Edits to an antibody Fv against a small heat shock protein domain

Target, an SHSP domain-containing protein from a Thermoproteota archaeon: MSIDRIWREIWTFISFRPGGIEPLHEVEVGRDNVRITVDLPGVRKEDVKLEISEIAVRLEAVCSIAGEGICYKKEIELPVEVDPSGAKARLRGGVLEIVIPIKGRKFHSVKVE

Starting binder, an antibody Fv with a heavy chain (HC) and a light chain (LC), each numbered sequentially: VH: EVQLQQSGAELVKPGASVKLSCTASGFPYPIKYMHWVKQRPEKGLEWIGRIHTVVGYTKYDPKFQDKATITADTSSNTAYLQLSSLTSEDTAVYYCAGAKNFALAYWGQGTTLTVSS VL: DIQMTQSPASLSASVGETVTITCRASGNVYNFLAWYQQKQGKSPQLLVYNANNLADGVPSRFSGSGSGTQYSLKINSLQPEDFGSYYCQHSSSAIRTFGGGTKLEIK

Backbone model:
């Protein structure tokens, strides 16, 4: 039996800041992972800069409209500490999905030499 | 107007406990992270800890882990700082602060705690 | 734990001068760095977040800069209302740490 979600938070507000628009996003805390979705309409994956720490996701993205660049920029504080080395990210249909293991909650196979 | 209103000054004896409060009003959305900060007379700022106001996850500076307990009540938009086993070292002004963009964007007016025999 | 070393601890300057306050972190804070102003008898107020973004309502004579472990707050053309104490703080990890503060006094 798997428990897919323990807690979920949805951020439905667009806001403006120096350096770009803060995109809509959703943070979901599961048993073993944090899952984040970010709405990035008009953004290609090569235009996304994504950095992850134990407590933060830092996102920058560029897209152009009518000959002027529009940047998305957001730092998302995570409610639990995560393991960035296990992070996976995928951009599909204008939505960036990020899945990050929660620190210290997974068993890892260790090769015996 | 966005405001963090803190409870009034406290005068308490050593060994007692105290619970300070911080109520948010005027915010267009709930503050997710509430922090507590200590400032002793003529000293700098010390970070005590923070709480995620919805889910209750807390983190403390190790110096305060056995001294402070941070809680929140979402229905009243109020966060609390409980201090136990009070000593003269706990005499200080205590601030609550609401986070935005990883920074403490909103500050309460401070609560003066005096621990005196 | 990341420690913040702020310098100078005190500074005297005249109205109209330009001053710079620095913070050194014991490890990379990745621009998760804020500056606060505290006037005598008042609560702190946010000046700068994310190392170089001015908070709403902060005059443009304030600016933040730096990266990695070295950060600075610059105040151009000091005004009478700028005297007080200044603190940096990192938020790059779950435990936050303030710098020791800089008291800016009128000469």
């Amino acid at each position: 039996m798997s428990i897919d979600r323990i807690w979920r938070e949805i951020w439905t507000f667009i806001s403006f800041r120096p350096g770009g628009i803060e995109p809509l996003h959703e943070v979901e805390v599961g048993r073993d992972n944090v899952r984040i979705t970010v709405d990035l309409p008009g953004v290609r994956k090569e235009d996304v800069k994504l950095e992850i720490s134990e407590i933060a996701v830092r996102l920058e993205a560029v897209c152009s409209i009518a000959g002027e660049g529009i940047c998305y920029k957001k730092e998302i504080e995570l409610p639990v500490e995560v393991d960035p080395s296990g992070a996976k990210a995928r951009l599909r249909g204008g939505v960036l999905e990020i899945v990050i293991p929660i620190k210290g909650r997974k068993f890892h196979s260790v090769k015996v030499e | 107007e966005v405001q963090l209103q803190q409870s009034g000054a406290e005068l308490v004896k050593p060994g007692a406990s105290v619970k300070l409060s911080c109520t948010a009003s005027g915010f267009p959305y709930p503050i997710k992270y509430m922090h507590w900060v200590k400032q002793r007379p003529e000293k700098g700022l010390e970070w005590i800890g923070r709480i995620h106001t919805v889910v209750g996850y807390t983190k403390y500076d190790p110096k305060f882990q056995d001294k402070a307990t941070i809680t929140a009540d979402t229905s009243s938009n109020t966060a609390y700082l409980q201090l136990s086993s009070l000593t003269s070292e706990d005499t200080a002004v205590y601030y609550c602060a609401g986070a935005k963009n990883f920074a403490l964007a909103y500050w309460g007016q401070g609560t003066t705690l005096t621990v005196s025999s | 734990d990341i420690q913040m070393t702020q310098s100078p601890a005190s500074l005297s300057a005249s109205v109209g001068e330009t001053v710079t306050i620095t913070c050194r972190a014991s490890g990379n804070v990745y621009n998760f760095l804020a500056w606060y102003q505290q006037k005598q008898g008042k609560s702190p107020q946010l000046l700068v977040y994310n190392a170089n973004n001015l908070a709403d309502g902060v005059p443009s004579r304030f600016s933040g800069s730096g990266s990695g472990t070295q950060y600075s707050l610059k105040i151009n053309s000091l005004q009478p209302e700028d005297f007080g104490s200044y603190y940096c703080q990192h938020s790059s990890s779950a435990i936050r740490t303030f710098g020791g503060g800089t008291k800016l006094e009128i000469k």

Every structure and every outcome below is computed, and none has been tested by experiment.

1. The reference is the starting binder, and the variant carries two edits. HC Y57I is in CDR-H2, where Y57 packs against target P79 and V80, both in a loop. LC N53Y is in CDR-L2, where N53 makes only marginal contact with target P18. Relative to the reference, the pair is predicted to leave complex formation with the target about unaffected, so the reference stays as it is. In the model, HC I57 has only slight contact with P79 and V80, while LC Y53 now packs on P18 and K73. A plausible reading is that the aromatic surface gained on the LC offsets what is lost on the HC, but the two edits are not separated.

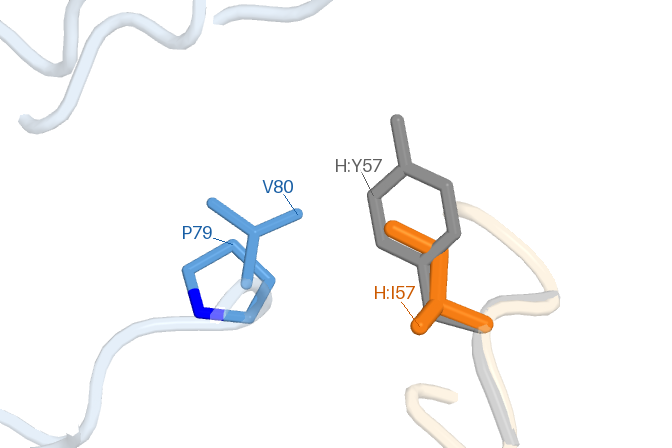
Close-up of HC Y57I, with the old side chain in gray, the new one in orange and target residues P79 and V80 in blue. These views use one predicted model apiece and draw its polar contacts as dashes; a bond that most other predictions lack is treated as absent in the text.

2. The next variant combines HC Y33G and LC V29I. HC Y33, in CDR-H1, hydrogen-bonds to the backbone of target E77 and packs on E77 and P79. LC V29, in CDR-L1, has no steady contact with the target. As long as both edits are included, the binder is predicted to track the reference closely, and neither edit is carried forward. HC G33 loses its steady contacts, and LC I29 gains none. Elsewhere on the HC, Y57 no longer packs on P79, but V54 now packs on W7, K59 on E81 and F102 on I55. These new contacts may compensate for the missing aromatic ring.

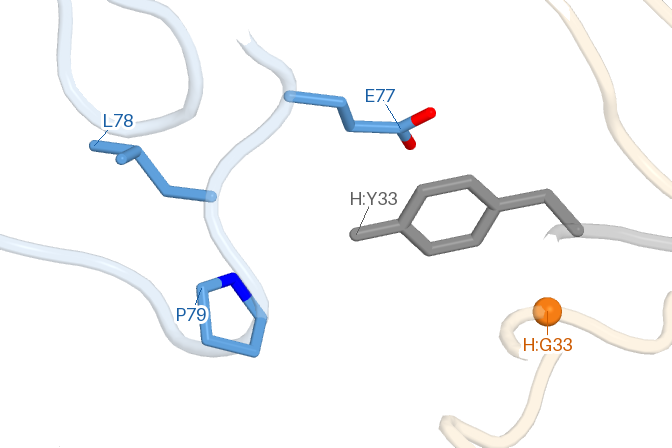
Close-up of HC Y33G, with target residues E77, L78 and P79.

3. Here the edits are HC K59H and LC A94G. HC K59, in CDR-H2, forms a salt bridge with target E81. LC A94, in CDR-L3, packs on the same glutamate. When the two are introduced, the complex with the target is predicted to be much weaker, and the reference is kept. The variant has no reliable predicted placement, so its contacts cannot be read. One likely factor is charge: histidine is mostly neutral near physiological pH and would answer E81 less well than lysine. The share owed to A94G is unknown.

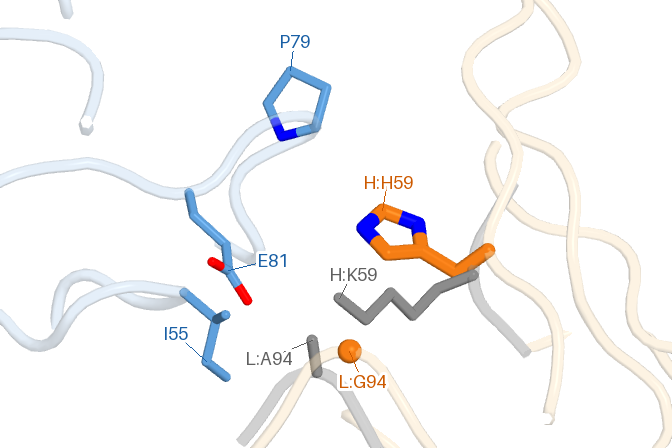
Close-up of HC K59H and LC A94G, with target residues I55, P79 and E81.

4. This variant pairs HC V55I with LC Y30H. HC V55, in CDR-H2, packs on target W7, a strand residue. LC Y30, in CDR-L1, hydrogen-bonds through its own backbone to target R58. Introduced into the binder, the pair gives a predicted affinity that is improved, so both edits are carried into a new reference. HC I55 packs on P79 as well as W7, and LC H30 keeps the backbone hydrogen bond to R58. The larger hydrophobic side chain of isoleucine probably helps at this greasy spot, though the effect of Y30H is not isolated.

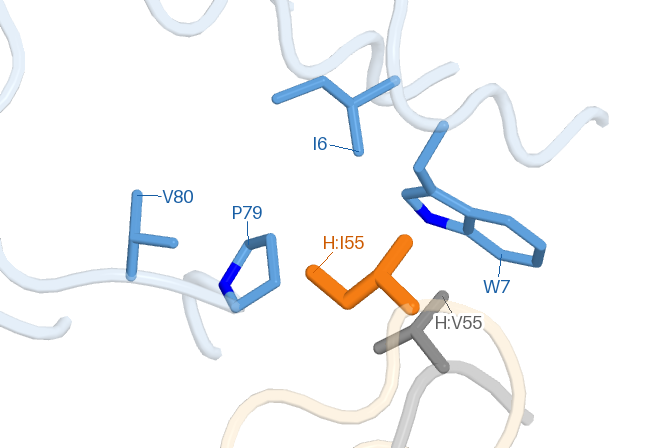
Close-up of HC V55I, with target residues I6, W7, P79 and V80.

5. Three edits come together: HC H52L, LC F32W and LC R96Y. HC H52, in CDR-H2, packs on target W7 and P79. LC F32, in CDR-L1, packs on R58 and E75. LC R96, in CDR-L3, forms a salt bridge with E77. Versus the reference, this variant is predicted to bind far worse, and the reference stands. No trustworthy arrangement of the interface emerges. The loss of the positive charge facing E77 is a likely contributor, since tyrosine cannot form that salt bridge, but the other two edits may matter as much.

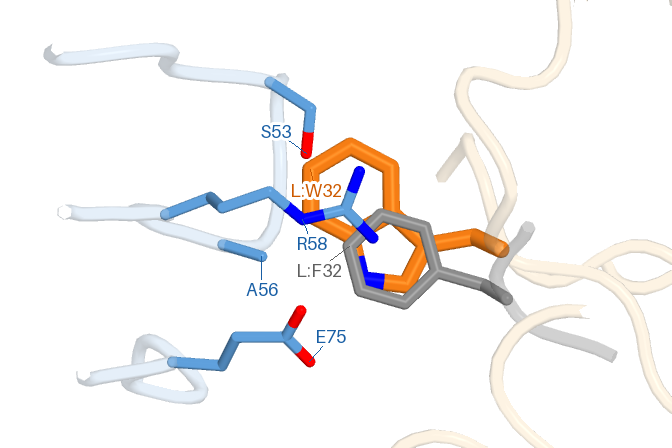
Close-up of LC F32W, with target residues S53, A56, R58 and E75.

6. The edits are HC Y33V, LC F32L and LC S92L. In the current reference, HC Y33 hydrogen-bonds to the backbone of target E77 and L78 and packs on E77 and P79. LC F32 packs on R58 and E75, and LC S92, in CDR-L3, grazes I55. Relative to the reference, the three edits seem to strongly disfavor complex formation with the target, as far as prediction goes, and none is kept. The variant's contacts are not resolved. Two aromatic rings are replaced by aliphatic side chains at once, which may cost packing on both chains.

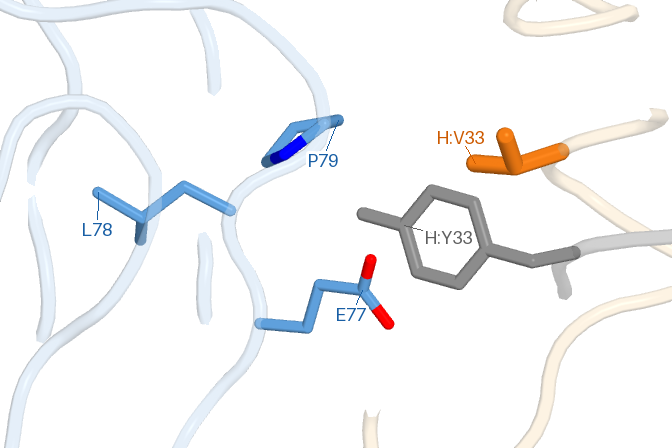
Close-up of HC Y33V, with target residues E77, L78 and P79.

7. Now HC Y33E, HC I55L and LC F32R are tried together. HC Y33 has the contacts with E77, L78 and P79 just described. HC I55 packs on target W7 and P79, and LC F32 packs on R58 and E75. As long as these edits are included, the binder is predicted to underperform the reference by a wide margin, so the reference is unchanged. No dependable placement is available. Charge offers a likely reason: HC E33 would put a negative charge near E77, and LC R32 a positive one near R58. The contribution of I55L stays hidden.

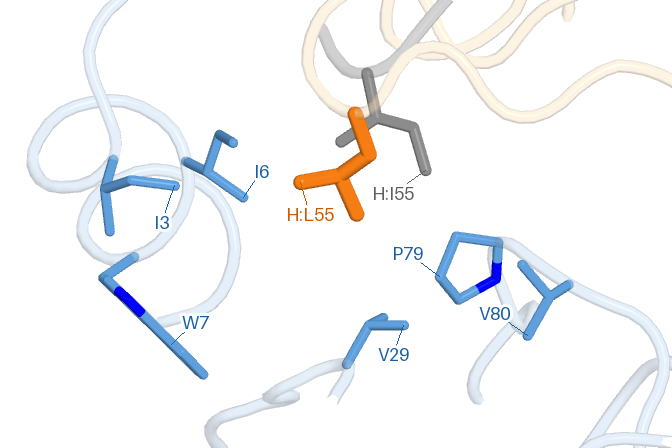
Close-up of HC I55L, with target residues I3, I6, W7, V29, P79 and V80.

8. This variant holds two HC edits, Y33K and Y57W. Y33 again hydrogen-bonds to the backbone of target E77 and L78 and packs on E77 and P79, while Y57 packs on V80. When both are introduced, the complex with the target is predicted to be much weaker, and the reference stays. The interface is not predicted with confidence. Lysine could in principle attract E77, yet it lacks the aromatic surface that tyrosine lays on P79, which may be the greater loss. Whether the bulkier tryptophan at position 57 does harm by itself is unclear.

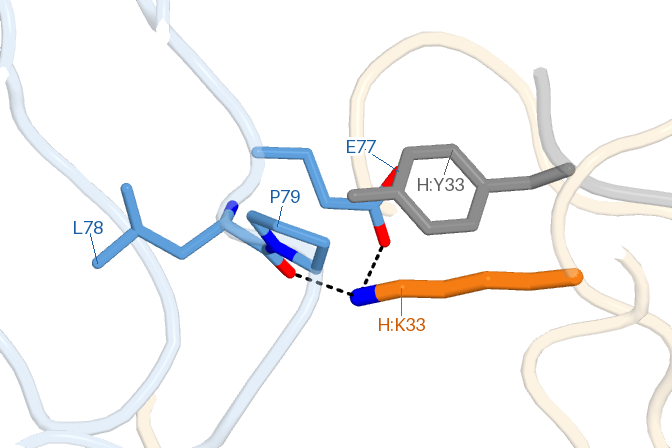
Close-up of HC Y33K, with target residues E77, L78 and P79.

9. Three HC edits are combined: Y33N, R50S and Y57L. Y33 contacts E77, L78 and P79 as before. R50, in CDR-H2, forms a salt bridge with target E77, and Y57 packs on V80. Introduced into the binder, the set gives a predicted affinity that is severely compromised, and nothing is carried forward. The model offers no firm placement. Serine is uncharged and cannot replace the salt bridge from R50, which is a likely part of the loss, although all three positions change at once.

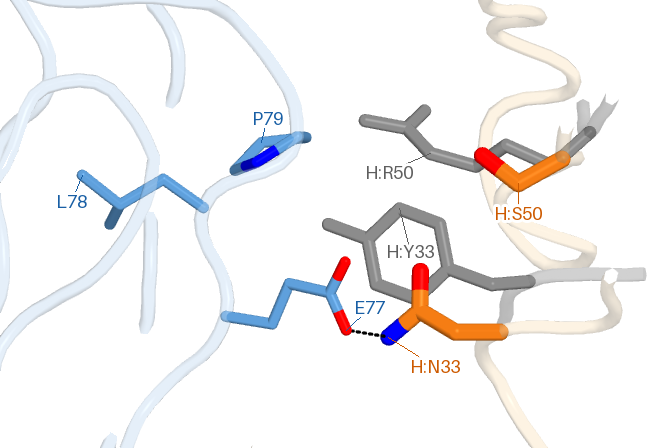
Close-up of HC Y33N and HC R50S, with target residues E77, L78 and P79.

10. The edits are HC Y33M and LC F32D. HC Y33 hydrogen-bonds to the backbone of E77 and L78 and packs on E77 and P79. LC F32 packs on R58 and E75. Versus the reference, the variant is predicted to bind worse, and the reference is retained. This time the contacts can be read. HC M33 still packs on E77 and P79 but no longer makes the hydrogen bonds. LC D32 gains a salt bridge with R58 while sitting close to E75, and that like charge probably works against it. Elsewhere on the HC, K59 now packs on E81, and Y29 loses its packing on F13.

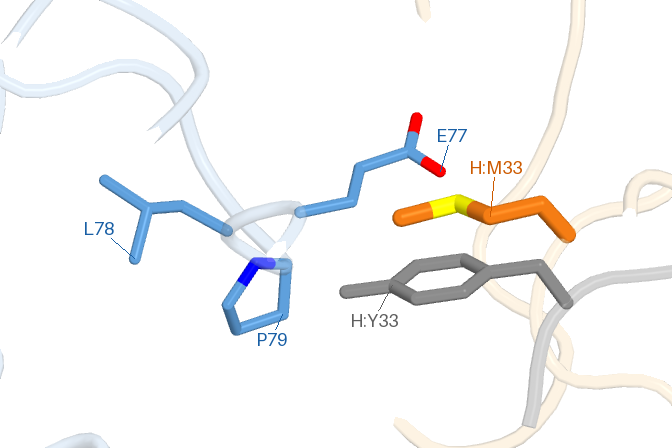
Close-up of HC Y33M, with target residues E77, L78 and P79.

11. Next come HC Y29W and LC F32H. HC Y29, in CDR-H1, packs on target F13, and LC F32 packs on R58 and E75. Relative to the reference, the pair seems to disfavor complex formation with the target in the prediction, and the reference does not move. HC W29 has no steady contact with the target. LC H32 packs on E75 and hydrogen-bonds to it, but no longer packs on R58. The new polar contact apparently does not repay the lost packing on the two chains.

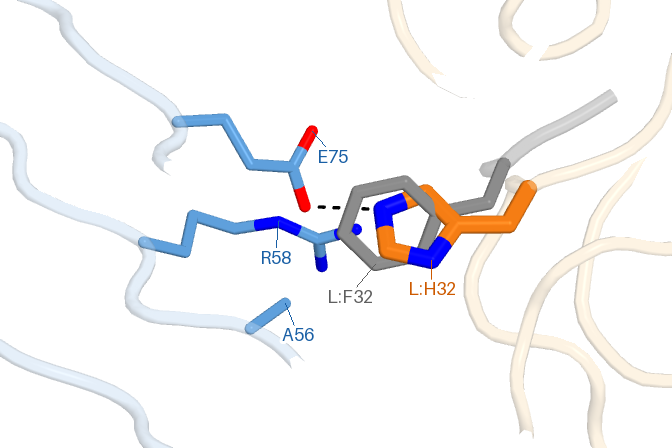
Close-up of LC F32H, with target residues A56, R58 and E75.

12. This variant carries HC Y33R, HC F102Y and LC S92D. HC Y33 has its usual contacts with E77, L78 and P79. HC F102, in CDR-H3, packs on a strand patch of the target made of A56, E75, I76 and E77. LC S92 makes slight contact with I55. As long as the three edits are included, the binder is predicted to underperform the reference badly, so the reference is kept. Its contacts cannot be read reliably. Tyrosine adds a polar hydroxyl where F102 is packed, and LC D92 adds a negative charge near a hydrophobic residue. Either may hurt, but the trial cannot tell them apart.

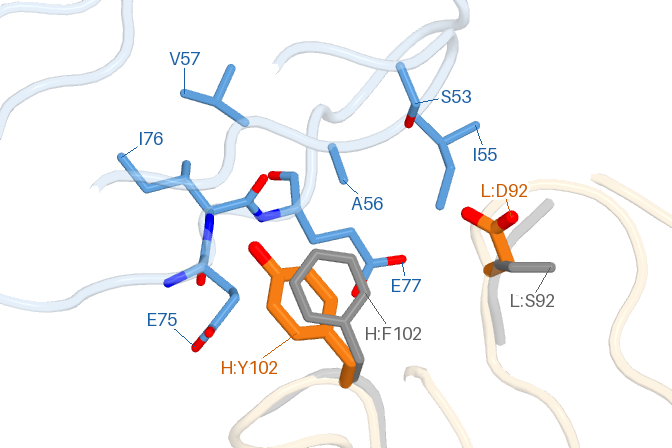
Close-up of HC F102Y and LC S92D, laid onto the earlier design's pose, with target residues S53, I55, A56, V57, E75, I76 and E77.

13. The edits are HC Y33F and LC N53Y. HC Y33 hydrogen-bonds to the backbone of E77 and L78 and packs on E77 and P79. LC N53 has marginal contact with target R17. When the pair is introduced, the complex with the target is predicted to be tighter, and both edits join the reference. HC F33 keeps the packing on E77 and P79 without the hydrogen bonds. LC Y53 packs on P18, hydrogen-bonds to its backbone and also hydrogen-bonds to K73. On the HC, K32 now packs on W7, and Y57 packs on E81 and hydrogen-bonds to it. Tyrosine's mix of ring and hydroxyl seems to suit the LC site, though the gain belongs to the pair.

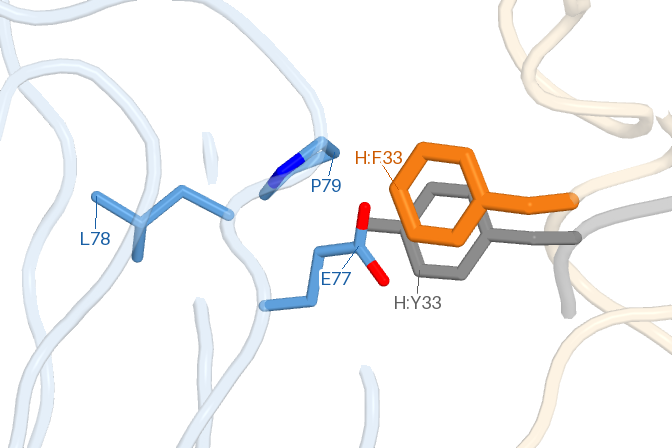
Close-up of HC Y33F, with target residues E77, L78 and P79.

14. Three edits are made: HC K32N, HC V54G and LC S91E. HC K32, in CDR-H1, forms a salt bridge with target E9 and packs on W7 and E9. HC V54, in CDR-H2, packs on W7. LC S91, in CDR-L3, has slight contact with I55. Introduced into the binder, the set gives a predicted affinity that is improved, and all three edits enter the reference. HC N32 hydrogen-bonds to E9, HC G54 keeps a trace of contact with W7, and LC E91 still only grazes I55. In CDR-H3, K100 now packs on W11, and N101 hydrogen-bonds to the backbone of E75 and E77. These CDR-H3 contacts may outweigh the packing given up, but no single edit can be credited.

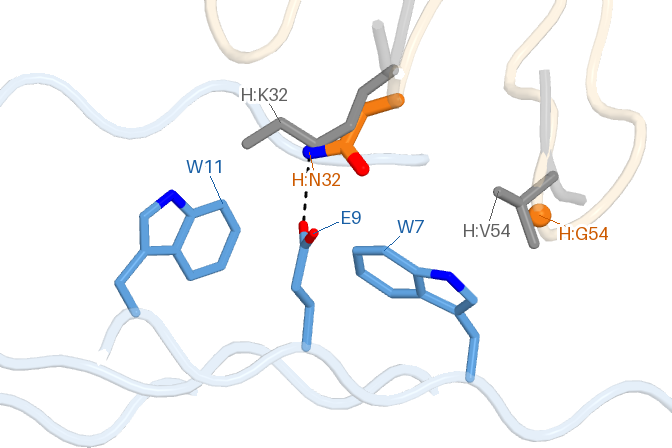
Close-up of HC K32N and HC V54G, with target residues W7, E9 and W11.

15. The edits are HC R50A and LC R96G. Both arginines, one in CDR-H2 and one in CDR-L3, form salt bridges with target E77. Versus the reference, the variant is predicted to bind far worse, and the reference is unchanged. No reliable placement is found. Both edits remove a positive charge that faces the same glutamate, so E77 is probably left without its charged partners. How much each arginine matters alone is not shown.

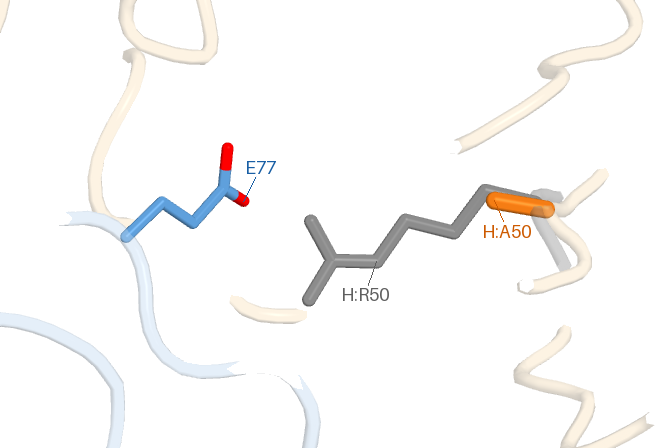
Close-up of HC R50A, laid onto the earlier design's pose, with target residue E77.

16. Here HC G54I is paired with LC F32V. HC G54 has slight contact with target W7, and LC F32 packs on A56, R58 and E75. Relative to the reference, the pair is predicted to disfavor complex formation with the target strongly, and neither edit is kept. The variant's contacts are not resolved. Valine is smaller than phenylalanine and not aromatic, so it likely covers less of the LC patch. The bulk added by isoleucine may also matter, but its effect cannot be separated.

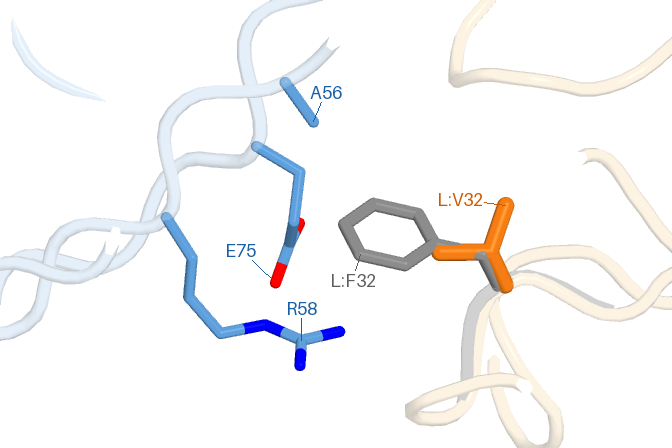
Close-up of LC F32V, laid onto the earlier design's pose, with target residues A56, R58 and E75.

17. Two HC edits are combined, N32F and Y57T. N32 hydrogen-bonds to target E9. Y57 packs on V80 and E81 and hydrogen-bonds to E81. As long as both edits are included, the binder is predicted to underperform the reference, which stays in place. F32 packs on W7 and E9, and T57 hydrogen-bonds to the backbone of P79. LC Y53 also packs on K73. Against these gains, the HC loses the R50 salt bridge with E77, the packing of K100 on W11 and the N101 hydrogen bond to the backbone of E75. The loss of polar and charged contacts is the likelier reason for the drop.

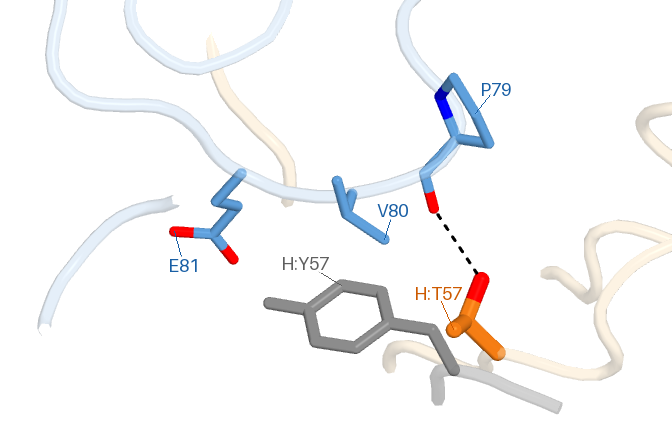
Close-up of HC Y57T, with target residues P79, V80 and E81.

18. The edits are HC K59R and LC R96N. HC K59 forms a salt bridge with target E81, and LC R96 forms one with E77. When they are introduced, the complex with the target is predicted to be much weaker, and the reference is kept. The interface is not placed with confidence. HC R59 keeps the positive charge, whereas LC N96 loses one, so the LC edit is the more obvious suspect. That remains an inference, since the two are never tried apart.

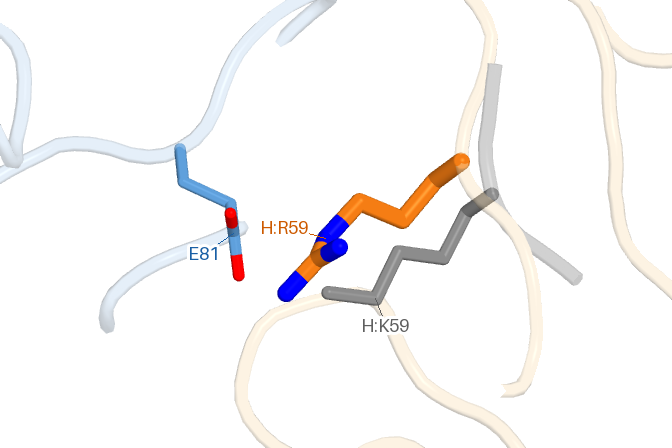
Close-up of HC K59R, with target residue E81.

The overall best is the variant from trial 14, predicted to bind far better than the starting binder. It carries HC K32N, Y33F, V54G and V55I, and LC Y30H, N53Y and S91E: VH: EVQLQQSGAELVKPGASVKLSCTASGFPYPINFMHWVKQRPEKGLEWIGRIHTGIGYTKYDPKFQDKATITADTSSNTAYLQLSSLTSEDTAVYYCAGAKNFALAYWGQGTTLTVSS VL: DIQMTQSPASLSASVGETVTITCRASGNVHNFLAWYQQKQGKSPQLLVYNANYLADGVPSRFSGSGSGTQYSLKINSLQPEDFGSYYCQHESSAIRTFGGGTKLEIK

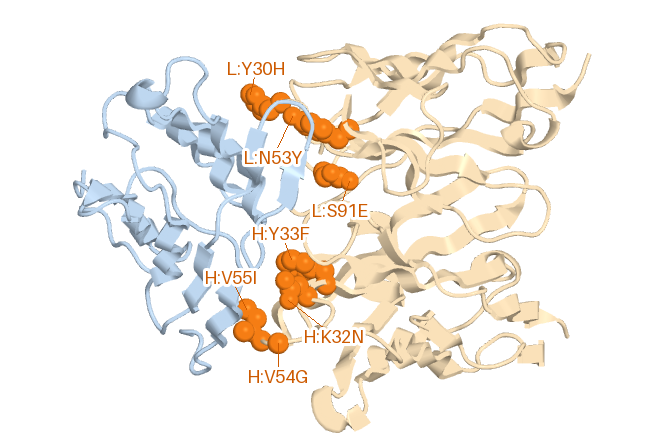
The whole final complex, with the target in pale blue, the binder in pale orange and the side chains that differ from the start as orange spheres.

What does this target want from a binder? The predictions favor positive charge facing E77 and E81. HC R50 and LC R96 serve E77, and every variant that replaces either one falls far behind, always with other edits present. HC K59 serves E81. Both of its replacements also fail in company, so lysine is the safe choice, even over arginine.

Around this charge, the target asks for hydrophobic and aromatic surface. LC F32 covers A56, R58 and E75, and all six replacements appear in losing variants, whether aliphatic, polar, charged or a larger aromatic. HC F102 covers the neighboring strand patch, and its one replacement, tyrosine, also loses. At HC 33, an aromatic facing E77 and P79 is favored, and phenylalanine shows that the tyrosine hydroxyl is not essential. Glycine costs little in the starting binder, however, so the need may depend on context. HC I55 suits W7 and P79, while HC H52 is best left alone on the evidence of one combined trial.

At the edges, mixed polar and aromatic character does well. HC Y57 reaches V80 and E81, and its replacements are at best neutral. LC Y53 reaches P18 and K73, and appears once in a neutral pair and once in a better one. HC N32 can hydrogen-bond to E9, with N101 and K100 close by in CDR-H3.

The things to avoid are removing the arginines at E77, placing negative charge beside E75 or E77, and trading the central aromatics for small or aliphatic side chains. Because every trial combines edits, single changes at these positions would be the most informative next test.